Researcher: The target is bacterial uroporphyrin-III C-methyltransferase: MGTLSLKRAYVPPDPNDGIRLLIDRLWPRGVSRSEAAIDCWMKEIAPSVPLRKWFGHDPARFAEFSERYREELDENPEAVAQLCDMVRQHDVTLVYAARDPHINHARVLAEYLAEHECSPNATT

The starting nanobody, numbered sequentially along its chain, is: EVQLVESGGGLVQPGRSLTLSCAASGFTFSNSQMGWYRQAPGKQRELVAAILRRFTLYADSVKGRFTISRDNAKNSIYLQMNSLRPEDTALYYCAAFDLDSAQEYWGQGTQVTVSS

This is the structural model for those sequences.
């Protein structure tokens, strides 16, 4: 089982990142496709468009966002299982564009995976 | 127009082998995520094996028995299935995600049945 790490899309790729998995629904603005070294873009694991717009990166809404995003993940077992298979076989870095490193969907997803025994550790 | 065409399915006895093929056209083959998925009646579709840009991955249930490979010259991926079991019985789909266009494509599927 590999390590699970989180990294903003604007931080340069590192050879030790393992599978660089983009978990945003939209490609990060200003990030070159050729230089991003994204190995897999899993748009379906991202929060739904309505949920993302409602959240609006509002810290006061993060607790409710986390619960609703977890509900969306519960209803998307195929994408979650595929991500689990990746972490079991390789080191994985979740790549995301959000500015706040503490209040974002990547952290919720990493916690979700750990709770479902898909990842032994999540690192930032 | 994008096309994914699967072949190689059939009825086989437990313990035997099959090779599935998927021929692709209409997108940038070398810059796409490709894989094999399967769905048995009454079950959710599951990933069997995938080739990401630099990595391969396998479902736990097939690891060590199945091998995915890619031939860029033929725009094809393959699934070598060894030591087949009745639980491998499913409709097997080829799928691709073209990173450049951000579009997902699916084949129509090929049936694999493993039975005595």
């Amino acid at each position: 089982m590999g390590t699970l790490s989180l990294k903003r899309a604007y931080v340069p790729p590192d050879p030790n990142d393992g599978i660089r998995l983009l978990i945003d629904r939209l490609w990060p603005r200003g990030v070159s496709r050729s230089e991003a070294a994204i190995d897999c873009w899993m748009k379906e694991i991202a929060p739904s468009v309505p949920l993302r717009k409602w959240f609006g990166h509002d810290p006061a809404r993060f607790a409710e966002f986390s619960e609703r995003y977890r509900e969306e993940l519960d209803e998307n077992p195929e994408a979650v299982a595929q991500l689990c298979d990746m972490v079991r076989q390789h080191d994985v870095t979740l790549v995301y564009a959000a500015r706040d490193p503490h209040i974002n969907h990547a952290r919720v997803l990493a916690e979700y995976l750990a709770e479902h025994e898909c990842s032994p550790n999540a690192t930032t | 127009e994008v096309q994914l065409v699967e072949s190689g399915g059939g009825l086989v006895q437990p313990g035997r082998s099959l090779t599935l093929s998927c021929a692709a056209s209409g997108f940038t083959f070398s810059n796409s995520q490709m894989g094999w998925y399967r769905q048995a009646p009454g079950k959710q579709r599951e990933l069997v094996a995938a080739i990401l840009r630099r990595f391969t991955l396998y479902a736990d249930s097939v690891k060590g028995r199945f091998t995915i490979s890619r031939d860029n010259a033929k725009n094809s991926i393959y699934l070598q299935m060894n030591s087949l079991r009745p639980e491998d019985t499913a409709l097997y789909y080829c799928a691709a995600f073209d990173l450049d266009s951000a579009q997902e494509y699916w084949g129509q599927g090929t049936q694999v049945t493993v039975s005595s």

All structures and binding effects here are inferred by computation, not measured.

What does Phe55Glu do in the binder's CDR2?

Modeller: It scores far below the start, which remains the baseline. Phe55 rests against target Gly18, Ile19, Asp39 and His90, whereas the mutant cannot be placed reliably. Glutamate probably gives up that ring packing and brings a repelling charge near Asp39.

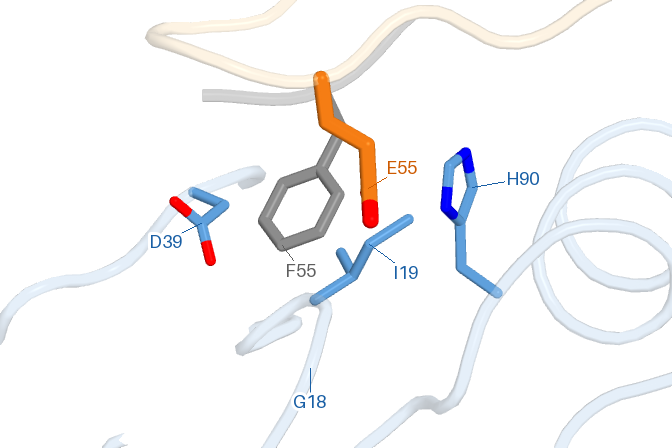
Phe55Glu overlaid on the earlier pose beside target Gly18, Ile19, Asp39 and His90, with the old side chain gray, the new one orange and target residues blue. Here and below, any dashes link polar atoms that lie close in one sampled model; the description keeps to bonds found in a majority of the models.

Researcher: And next door, Arg54Leu?

Modeller: This mutant is expected to be a much weaker binder. Arg54 hydrogen-bonds to the target's Gly18 backbone and forms a salt bridge with Asp39. Leucine's side chain can do neither, which may explain why no dependable binding arrangement emerges.

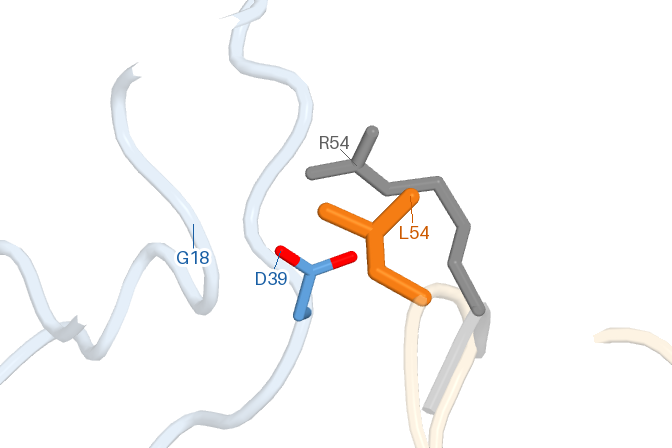
Arg54Leu overlaid on the earlier pose, with target Gly18 and Asp39.

Researcher: What about Gln33Asn in CDR1?

Modeller: It scores above the baseline and takes its place. Glutamine lies against target Cys40 and hydrogen-bonds to the Trp41 backbone; asparagine, one carbon shorter, bonds to the Asp39 backbone instead, apparently a better fit. Binder Leu47 and Leu52 lose contact with target Gln82 and Cys40, respectively, but binder Asp60 also escapes the like charge of target Asp85.

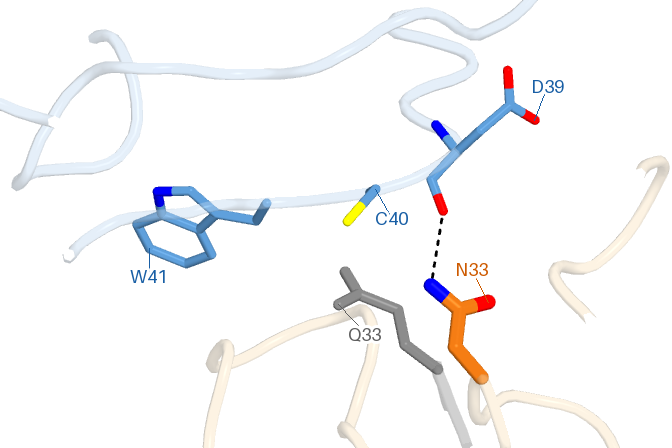
Gln33Asn with target Asp39, Cys40 and Trp41.

Researcher: How does Ser101Thr fare in CDR3?

Modeller: It scores about level, so serine stays. A backbone hydrogen bond to target Lys43 disappears, leaving threonine without a steady partner. A new bond between binder Tyr37 and target Gln82 may compensate.

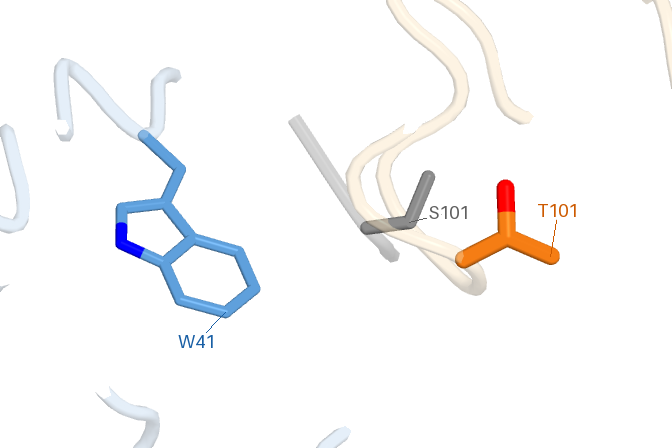
Ser101Thr with target Trp41.

Researcher: Back in CDR2, what comes of Leu57Val?

Modeller: The replacement is computed to be favorable and joins the baseline. Leucine contacts Met86 and Gln89 on a target helix, while valine sits against Asp85 and Met86. Binder Tyr37 and Leu47 now engage target Gln82, and binder Leu52 reaches Met86, although binder Arg54 loses its hydrogen bond and salt bridge. Branching nearer the backbone may help the helix settle against the nanobody.

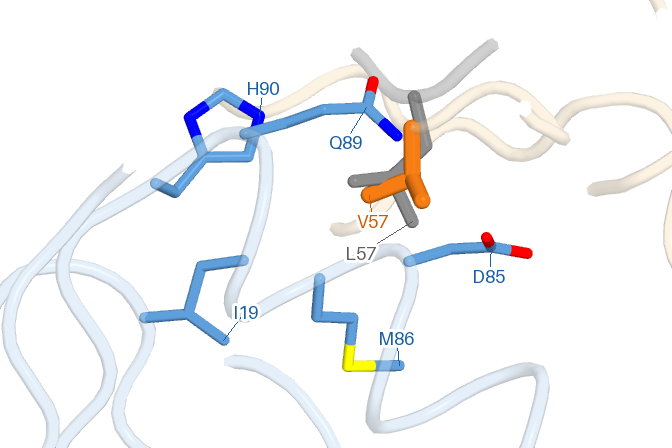
Leu57Val with target Ile19, Asp85, Met86, Gln89 and His90.

Researcher: And Ala59Asp, further along CDR2?

Modeller: It scores far below the baseline. Alanine only grazes target Asp85, and the mutant has no trustworthy placement. Repulsion between the two aspartates is a likely cause.

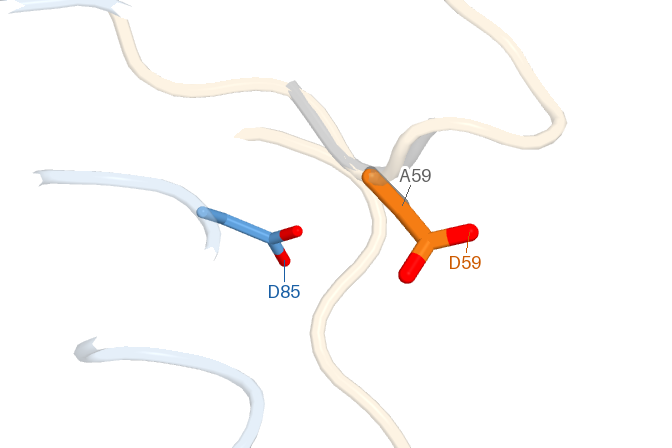
Ala59Asp overlaid on the earlier pose, with target Asp85.

Researcher: What happens with Leu99Trp in CDR3?

Modeller: The mutant is expected to be a stronger binder and becomes the baseline. Leucine merely brushes the target loop from Ile38 to Trp41. Tryptophan covers that stretch, and its backbone hydrogen-bonds to target Arg33. Binder Arg45 and Leu52 also pick up packing. The broad ring plausibly outweighs the losses, which include binder Arg53's salt bridge to target Asp39 and binder Asp100's bond to Arg33.

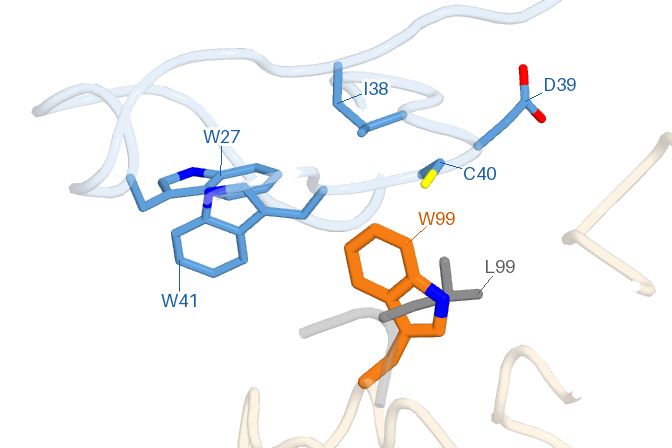
Leu99Trp with target Trp27, Ile38, Asp39, Cys40 and Trp41.

Researcher: What does Val57Ile do in CDR2?

Modeller: It is computed to be neutral, and valine stays. Both residues contact target Asp85 and Met86 and branch near the backbone; the extra carbon seems to add little.

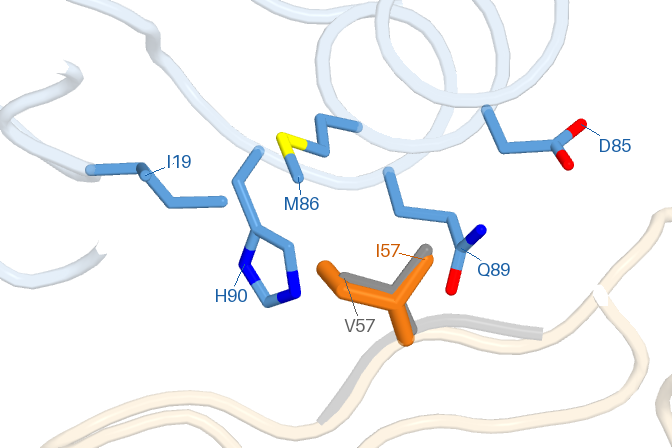
Val57Ile with target Ile19, Asp85, Met86, Gln89 and His90.

Researcher: And Ala59Val nearby?

Modeller: It roughly ties with the baseline and is not kept. Like alanine, valine only skims target Asp85. Elsewhere, binder Glu104 approaches the like-charged target Glu44 without an evident cost.

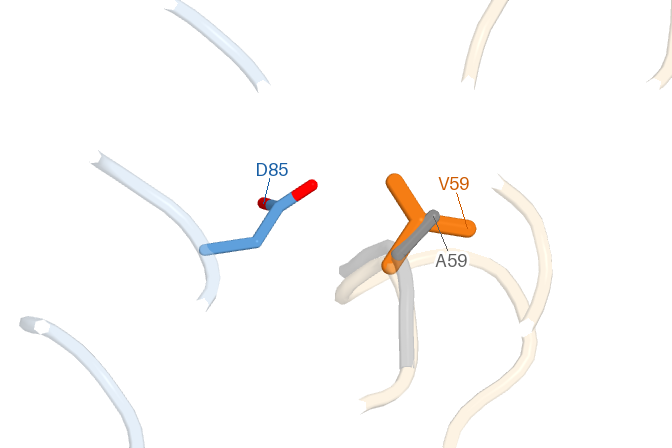
Ala59Val with target Asp85.

Researcher: How about Phe97Tyr in CDR3?

Modeller: That is computed to be unfavorable. Phenylalanine leans on target Trp41, while tyrosine hardly meets it. Binder Trp99 also loses its bond to target Arg33, and binder Leu52 and Arg53 lose packing against target Ile19 and Asp39. The added hydroxyl may push the ring out of position.

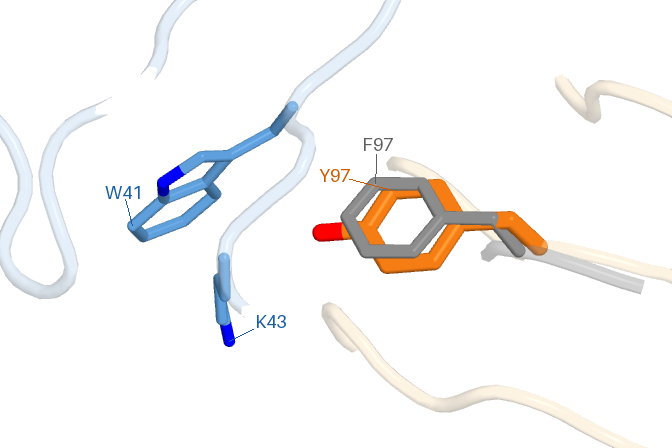
Phe97Tyr with target Trp41 and Lys43.

Researcher: What does Arg54Leu do on the present baseline?

Modeller: It again scores far below. Arg54 now makes only marginal contact with target Asp39, yet the mutant cannot be positioned with confidence. The contacts don't explain so large an effect.

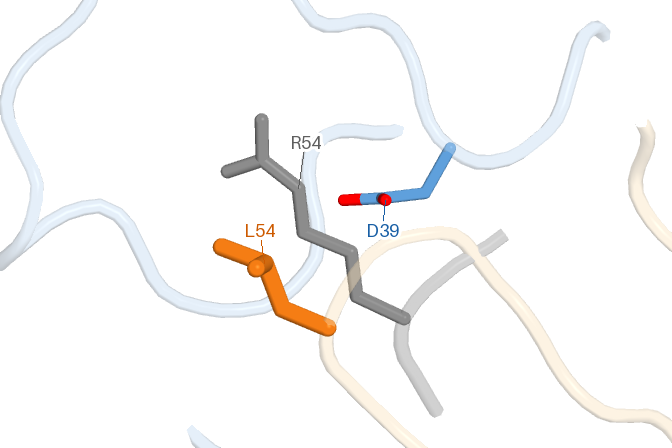
Arg54Leu overlaid on the earlier pose, with target Asp39.

Researcher: And Trp99Met in CDR3?

Modeller: A weaker binder is expected. Methionine keeps the backbone bond to target Arg33 and contact with Ile38 and Trp41, but gives up Asp39 and Cys40. Binder Ala102 also loses its bond to target Lys43. A slim, flexible chain probably covers this loop less well than a broad ring.

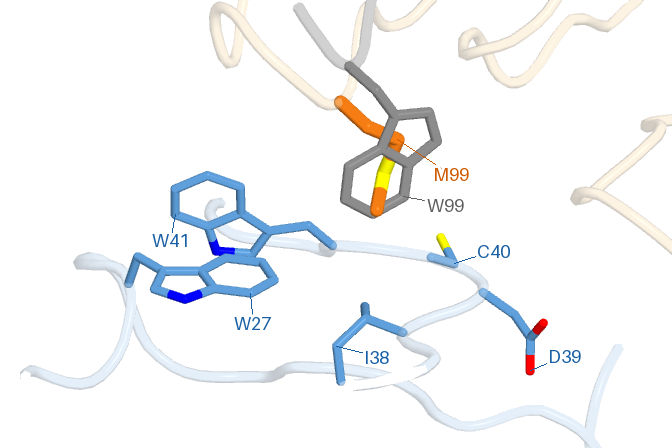
Trp99Met with target Trp27, Ile38, Asp39, Cys40 and Trp41.

Researcher: What about Arg54Ile in CDR2?

Modeller: It is computed to be strongly unfavorable. As with leucine, no reliable pose results, though arginine's contact with target Asp39 is slight. Its positive charge may matter at longer range near that acid.

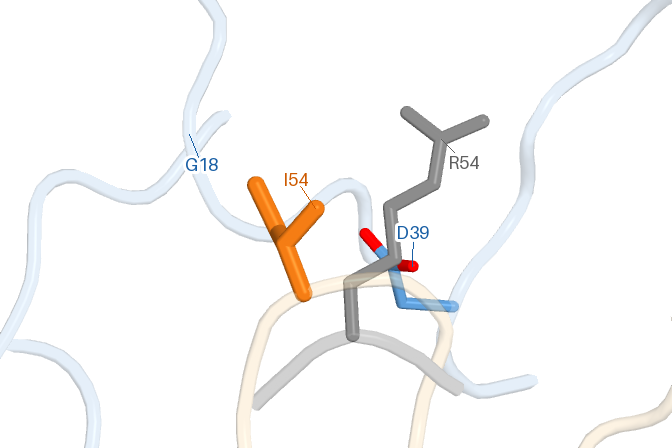
Arg54Ile overlaid on the earlier pose, with target Gly18 and Asp39.

Researcher: How does Ala59Phe compare?

Modeller: It scores about the same as the baseline, so alanine remains. Even this ring scarcely meets target Asp85, and binder Glu104 again nears target Glu44. Charge appears to matter more than size here.

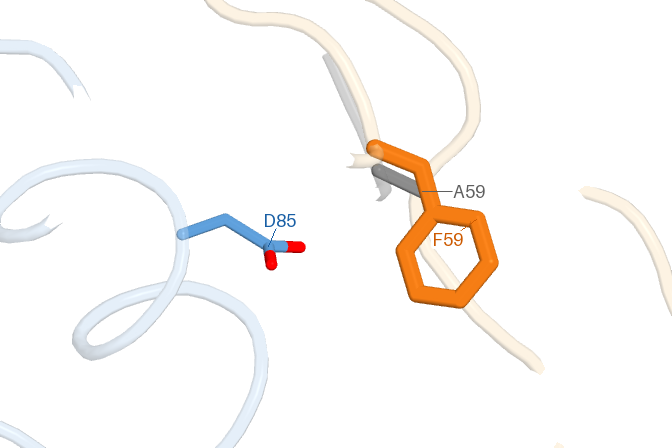
Ala59Phe with target Asp85.

Researcher: What follows from Asn33Gln in CDR1?

Modeller: The mutant is expected to be a far weaker binder. Glutamine trades the bond to the target's Asp39 backbone for one to the Trp41 backbone and presses against Cys40 and Trp41, while binder Arg53 loses its packing against Asp39. Where the amide bonds seems to count for more than added contact.

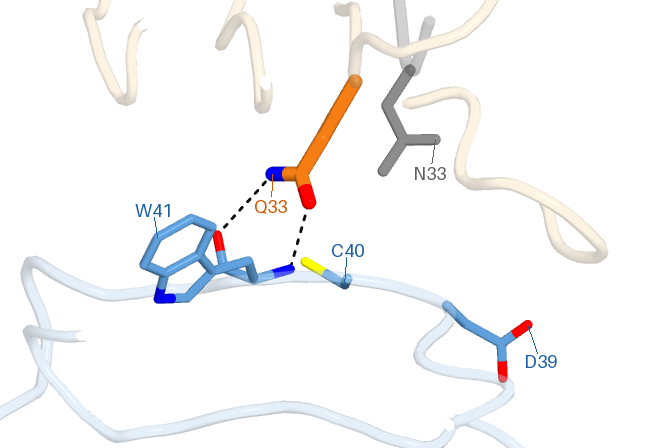
Asn33Gln with target Asp39, Cys40 and Trp41.

Researcher: And Arg53Ser in CDR2?

Modeller: The prediction is essentially unchanged, and arginine stays. Arginine hydrogen-bonds to the target's Ile38 backbone and serine to Asp39, with both resting against Asp39. Among other shifts, binder Asn31 gains a bond to target Arg33 as binder Trp99 loses its own, so the exchanges may cancel.

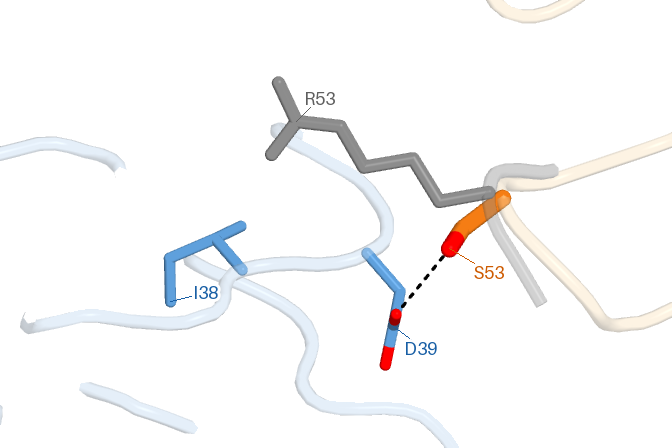
Arg53Ser with target Ile38 and Asp39.

Researcher: Which design ranks highest overall?

Modeller: Gln33Asn/Leu57Val/Leu99Trp, which scores far above the start and has a confidently predicted interface: EVQLVESGGGLVQPGRSLTLSCAASGFTFSNSNMGWYRQAPGKQRELVAAILRRFTVYADSVKGRFTISRDNAKNSIYLQMNSLRPEDTALYYCAAFDWDSAQEYWGQGTQVTVSS

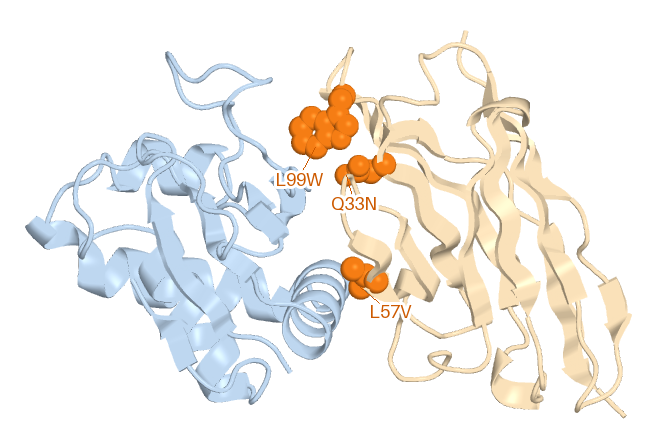
The whole final complex, with the target pale blue, the binder pale orange and side chains that differ from the start as orange spheres.

Researcher: What does this target want from a binder?

Modeller: The predictions favor a close fit along the target loop from Ile38 to Trp41. On the binder, that means a short amide at 33 to bond with the loop's backbone, a broad tryptophan at 99 to cover it, and phenylalanine at 97 against Trp41. Beside target Gly18 and Asp39, they favor an aromatic ring at binder position 55 and arginine at 54. Against the target helix at Asp85 and Met86, valine or isoleucine suits position 57. The binder's framework also meets that helix, including salt bridges from Arg45 and Asp60 to target Glu78 and Arg88, though no replacement tests them.

The binder tolerates serine at 53, threonine at 101, and valine or phenylalanine at 59, without gain. The predictions argue against acidic residues at 55 or 59, near the target's aspartates, and against leucine or isoleucine at 54, glutamine at 33, tyrosine at 97 and smaller hydrophobic side chains at 99.